# Tuning a nanobody against prophage pi2 protein 38

A proline, set in a loop just after a glycine and a tyrosine, marks this site on prophage pi2 protein 38 from Clostridia. A helix lies on one side and a strand on the other. All structures and binding effects here are predictions from computer-built interfaces, with nothing measured.

Target (possibly one domain of the protein): MTQPEFYNLIQSAGYPVVYHSFKASEEDPTKPPYIIYLITGSNNIGADNKVKVKINKYRVELYTSKKDLEAEQSLENVFDNASIFYDKVEVYIDTESMLQIIYEVEI

Starting nanobody: QVQLVESGGGLVQVGGSLRLSCVVSGSDFSSSFVGWYRQAPGKRREMVADIFSNGKTNYAGSVKGRFTISRDNAKKTSYLQMNNVKPEDTGVYYCRLLNGEDYWGQGTQVTVSS

Computed backbone of the complex, before any changes:
């Protein structure tokens, strides 16, 4: 799945989405929940010394100000409805007082 | 290159109406998220309204029922209709576009007078 197609998919969760980082002019007004994603690599299927199927590895990070099951469910529903397998890890970010939910996706 | 140009700001009386426009160039507007934000002097920039590519909208509690965000994909334009304006609506209004990247306009001043 191409990066523009993947953006369109994950924005349907109903939260602001950006690749890598939000651009702040002076103060970033983006409030949780929000989603950041990035390409972390590829897992292409090759034959005859060339790429036959292009598979991107995406890391999708959902940020919330506290445990937010509704935000998690909204994003997970997007993956489930698209039949996308994901791994999930939860991390608390002390310096930002935020919860980070990390989804690892290959598509 | 992507550019966002806000217009329609100016002086408006309390209880009056004003329509802001944000014209986007250099991007596939139809697949983008658009947001309107405002900043009063000495305050942080805050969300006012946003609209997703599927037409879903969100509003700050302070403007809900008074402001309406819309989009016209053919014109690559977002509108913010401001009705029943209050003194606290005074500030610089900024358009924001997310398409995987994060873009901001230069802003348009709105001043609500009594």
């Amino acid at each position: 799945m191409t990066q523009p197609e993947f953006y369109n998919l994950i924005q349907s969760a109903g939260y602001p989405v950006v690749y890598h980082s939000f651009k702040a002019s002076e103060e970033d007004p983006t409030k949780p929940p929000y989603i950041i994603y990035l390409i972390t690599g590829s897992n292409n299927i090759g034959a005859d010394n060339k790429v036959k199927v292009k598979i991107n590895k995406y890391r999708v990070e959902l940020y919330t100000s506290k445990k937010d099951l509704e935000a998690e469910q909204s994003l997970e529903n997007v993956f489930d409805n698209a039949s996308i397998f994901y791994d999930k890890v939860e991390v608390y970010i002390d310096t930002e007082s935020m919860l980070q939910i990390i989804y690892e996706v290959e598509i | 290159q992507v550019q966002l140009v806000e217009s329609g700001g100016g002086l408006v009386q309390v209880g009056g109406s004003l329509r802001l426009s944000c014209v986007v160039s250099g991007s596939d507007f139809s697949s983008s998220f658009v947001g309107w934000y405002r900043q009063a002097p000495g305050k942080r920039r805050e969300m006012v309204a946003d609209i997703f590519s599927n037409g879903k909208t969100n509003y700050a509690g302070s403007v809900k029922g008074r402001f309406t965000i819309s989009r016209d994909n053919a014109k690559k334009t977002s509108y913010l209709q401001m009705n029943n304006v209050k003194p606290e609506d005074t500030g610089v209004y900024y358009c924001r576009l997310l398409n995987g990247e994060d873009y901001w306009g230069q802003g348009t001043q709105v001043t609500v007078s009594s």

Numbering is sequential along each chain, with no antibody scheme. Substitutions are always in the binder, and each variant is compared with the working design, the best so far.

Initially, binder Phe33 and Leu98 rest on target Pro16, and Ser53 hydrogen-bonds to target Gln11. Binder Tyr37 and Trp104, both in the framework, lie against target Pro29, while Arg96 bonds to target Thr30.

## CDR3 and CDR2 around the proline loop

The first variant combines G100D, E101D and D102N in CDR3 and comes out behind in the prediction. Binder Gly100 had a backbone hydrogen bond with target Tyr19, Glu101 grazed Val18, and Asp102 engaged Lys23. The variant cannot be placed reliably, so the cause is unclear.

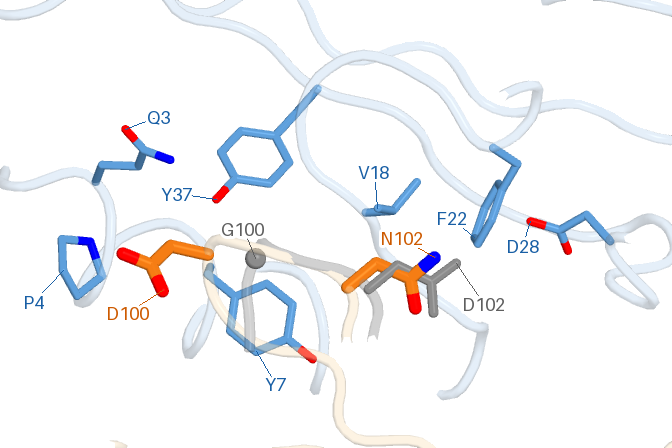
G100D and D102N near target Tyr7, Val18 and Phe22, with old side chains gray, new ones orange and target residues blue. Only one of the repeated predictions is pictured each time, with dashes for its possible hydrogen bonds; a bond that most other predictions lack is treated as absent in the text.

With L98V in CDR3, predicted affinity is much lower. The leucine touched target Pro16 and Phe22 and bonded through its backbone to Tyr7. Valine may be too short in this setting, but no dependable pose shows that.

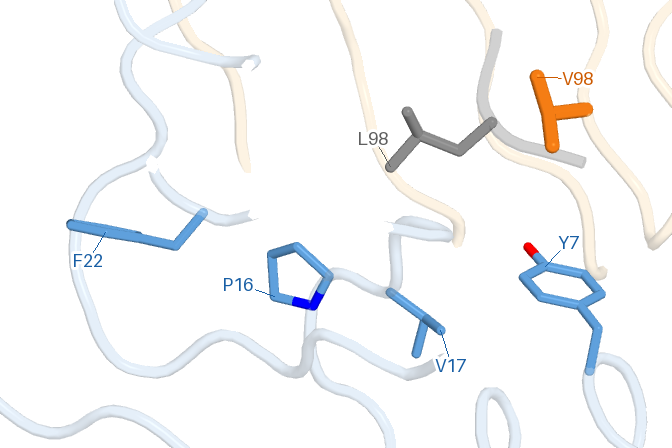
L98V beside target Tyr7, Pro16 and Phe22.

F52A, in CDR2, is favored by the calculation and enters the working design. Phenylalanine covered target Gly14 and Tyr15; alanine touches only Gly14. The pose shifts, bringing binder Phe33 and Lys56 against target Tyr15 and Met47 against target Lys31, while binder Ser31, Gly100 and Asp102 lose hydrogen bonds. Removing the ring plausibly lets the nanobody settle better against the loop.

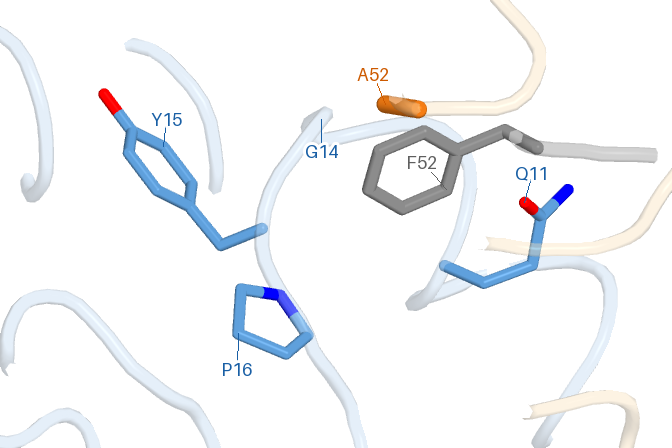
F52A beside target Gly14, Tyr15 and Pro16.

Together, F33Y, S53G and N99R come out far behind in the prediction. They alter the CDR1 ring on target Tyr15 and Pro16, remove the hydroxyl that bonds to Gln11, and add a charge near Tyr7. With no trustworthy pose, none can be singled out.

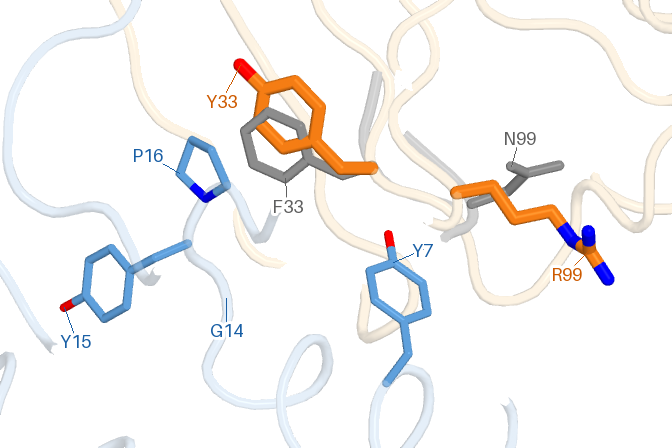
F33Y and N99R near target Tyr7, Tyr15 and Pro16.

The calculation strongly disfavors L98F. In the shifted pose, the leucine lies against target Pro16 and Val18. A rigid ring may be too bulky there, although the variant's placement is too uncertain to tell.

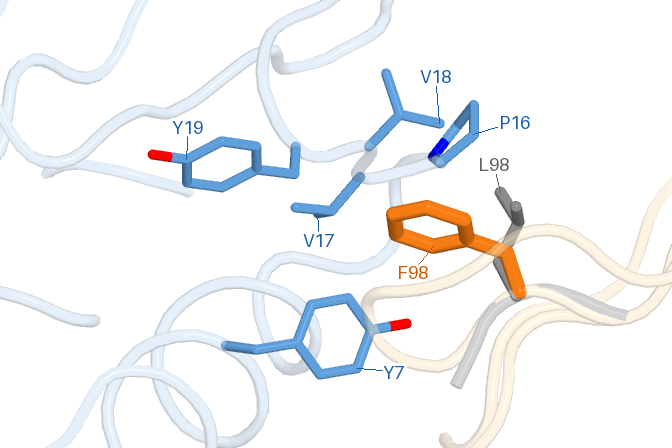
L98F laid onto the earlier design's pose, near target Pro16, Val17 and Val18.

## The helix face

Predicted affinity is higher with S31N, F33Y and G100M, and all three carry forward. Binder Gly100 only brushed target Tyr7, whereas methionine spreads over Gln3, Pro4 and Tyr7. In CDR1, Asn31 remains a glancing contact, and Tyr33 keeps target Pro16 but lets go of Tyr15. The new nonpolar coverage is a plausible contributor, though it is not tested alone.

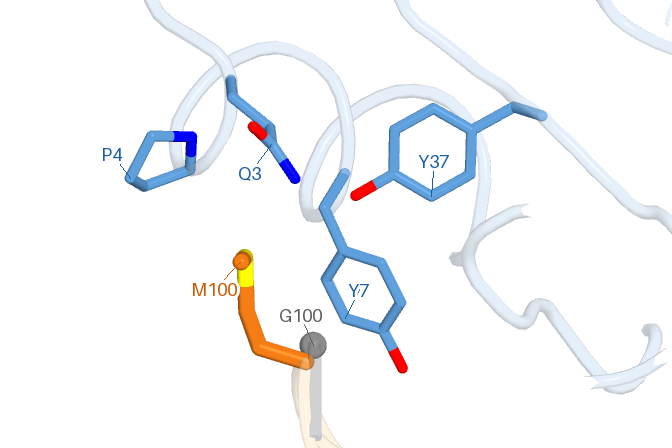
G100M beside target Gln3, Pro4 and Tyr7.

N99Y leaves predicted affinity essentially unchanged and is not kept. The CDR3 asparagine hardly reached target Tyr7, while tyrosine packs against it and hydrogen-bonds to Asn8. However, binder Lys56 loses its contacts with target Gly14 and Tyr15 and its salt bridge to Glu70, perhaps cancelling the gain.

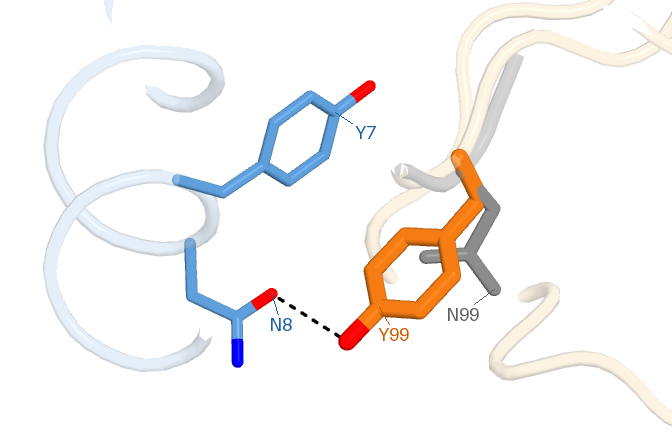
N99Y beside target Tyr7 and Asn8.

The combination Y33F, N99Y and D102I comes out ahead in the prediction and becomes the working design. Binder Phe33 regains target Tyr15, Tyr99 engages Tyr7 and Asn8, and Ile102 puts a nonpolar side chain on Val18, where aspartate had no stable partner. Binder Asn31 also settles against target Asn8 and bonds to Gln11, while Lys56 leaves Gly14. Since N99Y alone was neutral, the gain presumably needs at least one of its companions.

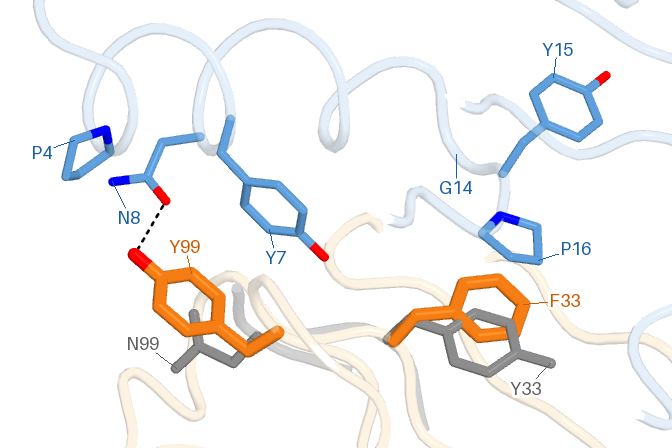
N99Y and Y33F near target Tyr7, Asn8, Tyr15 and Pro16.

## The loop contacts and Gln11

A variant carrying F33G, N54Y and R96K is heavily disfavored by the calculation. It strips the ring from target Tyr15 and Pro16, adds CDR2 bulk near Ser12 to Gly14, and replaces the CDR3 arginine that pairs with Asp28 and bonds to Thr30. Any of these could matter, and no reliable pose emerges.

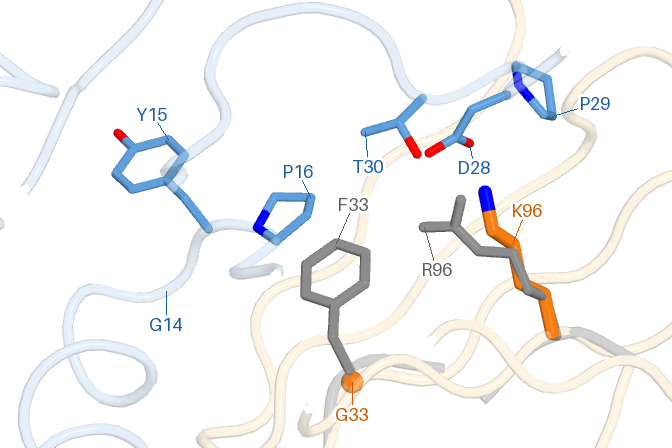
R96K and F33G laid onto the earlier design's pose, near target Tyr15, Pro16, Asp28 and Thr30.

L98V, tried on the current working design, gives higher predicted affinity and is kept. Leucine touched target Pro16, Val17 and Val18; valine touches only Pro16, so the contacts do not explain the gain. The same substitution fared badly earlier, suggesting that the best size here depends on the pose and neighboring residues.

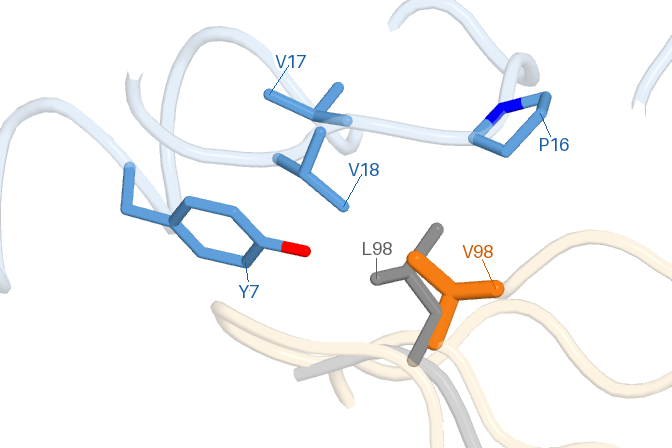
L98V beside target Pro16, Val17 and Val18.

S53D in CDR2 falls far behind in the prediction. Serine hydrogen-bonded to target Gln11, but aspartate merely presses against it. Binder Asn31 loses its bond to Gln11 too, though the Val98 backbone gains one. A larger, charged group apparently disrupts this small polar network.

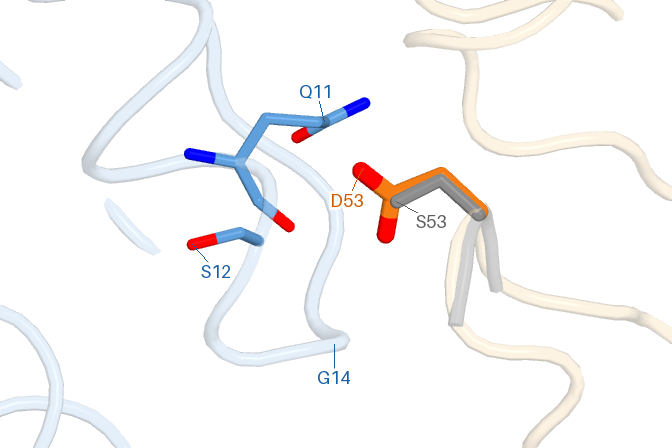
S53D beside target Gln11, Ser12 and Gly14.

Predicted affinity is far lower with N54Q, R96G and Y99R. Binder Gln54 gains a bond to the backbone of target Ser12, and Arg99 retains tyrosine's contacts with Tyr7 and Asn8. Gly96, though, gives up both the salt bridge to target Asp28 and the bond to Thr30, making it the leading suspect.

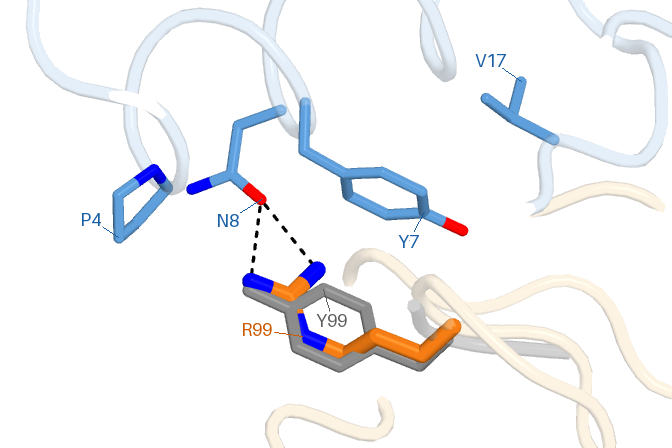
Y99R near target Pro4, Tyr7 and Asn8.

## CDR3 between strand and helix

V98I makes no real difference to the prediction, so valine stays. Isoleucine trades contact with target Pro16 for Phe22, apparently an even exchange of nonpolar packing.

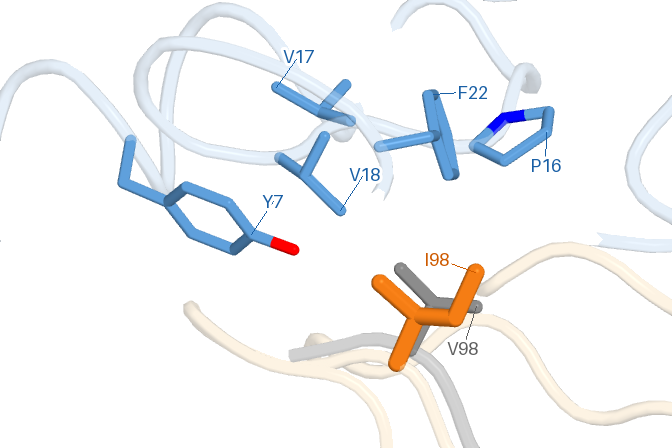
V98I beside target Pro16, Val18 and Phe22.

The calculation strongly disfavors the trio N31T, R96Y and M100F. Binder Thr31 bonds to target Asn8 instead of Gln11, and Phe100 reproduces methionine's contacts with Pro4 and Tyr7. Binder Tyr96 lies on target Pro29 but forfeits Asp28 and Thr30, and Tyr99 loses its hold on the helix. Arginine's removal is again suspect, though not isolated.

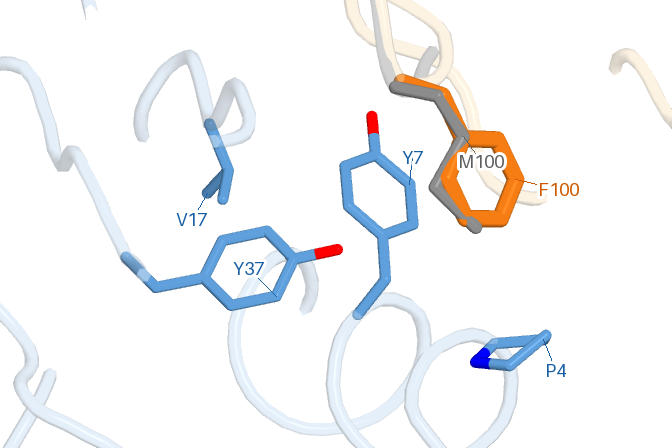
M100F beside target Pro4 and Tyr7.

On its own, Y99R comes out level in the prediction, and tyrosine remains. Arginine's long chain also packs on target Tyr7, and it still bonds to Asn8. This points toward the other substitutions in the earlier Y99R combination as the source of that loss.

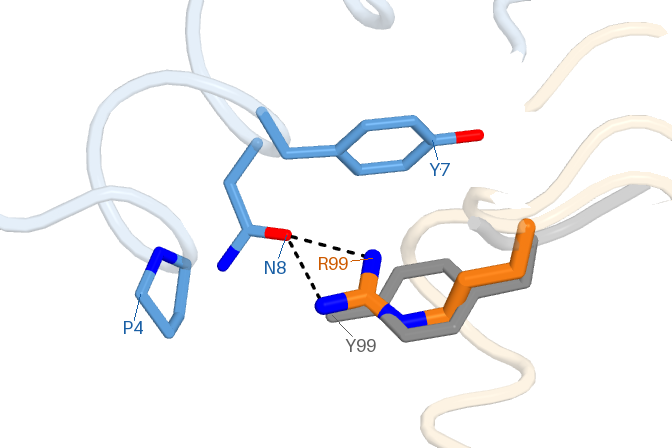
Y99R beside target Pro4, Tyr7 and Asn8.

With Y99S, predicted affinity is lower. Serine gives up the packing on target Tyr7 and the bond to Asn8, probably for lack of reach. Backbone bonds to Tyr7 form from binder positions 98 and 99, while the one from Met100 disappears.

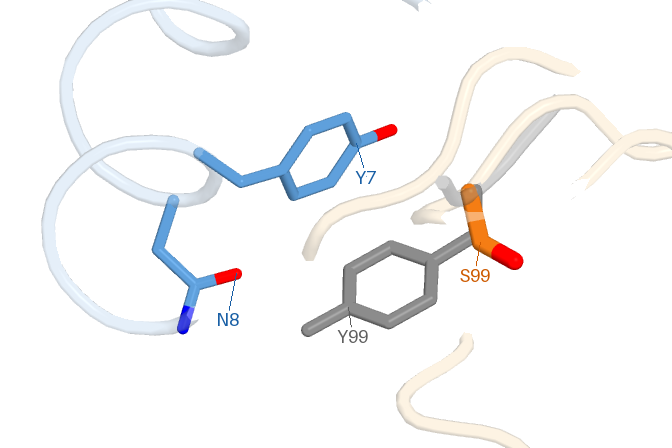
Y99S beside target Tyr7 and Asn8.

## The whole interface

The best design carries S31N, F52A, L98V, N99Y, G100M and D102I. It comes out far ahead of the start in the prediction, with a confidently modelled interface.

Final nanobody: QVQLVESGGGLVQVGGSLRLSCVVSGSDFSNSFVGWYRQAPGKRREMVADIASNGKTNYAGSVKGRFTISRDNAKKTSYLQMNNVKPEDTGVYYCRLVYMEIYWGQGTQVTVSS

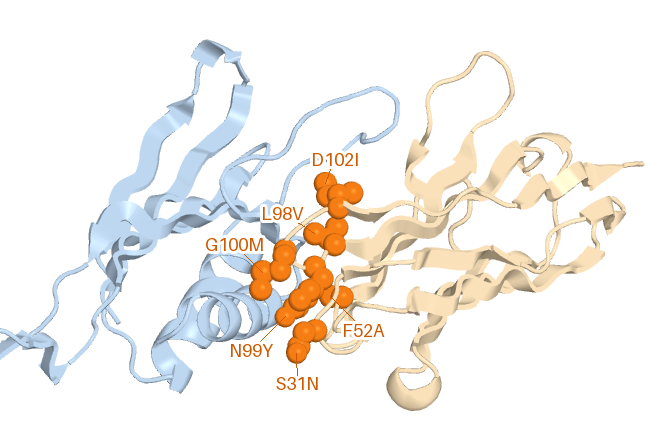
The final complex, with the target pale blue, the binder pale orange and side chains that differ from the start as orange spheres.

At the target's Gly14 to Pro16 loop, the predictions favor a small residue at binder position 52, an aromatic ring at 33, and valine or isoleucine at 98 once the surrounding substitutions are present. Nearby, binder Lys56 bonds to target Tyr15 and pairs with Glu70.

Along the helix, the favored design has Met100 covering target Pro4 and Tyr7, a long hydrogen-bonding side chain at 99 reaching Asn8, and neutral polar Asn31 and Ser53 meeting Gln11. Nonpolar Ile102 covers target Val18 and Phe22. Binder Arg96 holds target Asp28 and Thr30, with framework Tyr37 and Trp104 on Pro29. Every variant lacking that arginine falls far behind in the prediction, although each has other substitutions too.

The predictions argue against phenylalanine at binder positions 52 or 98, aspartate at 53 and serine at 99, at least in the backgrounds tried.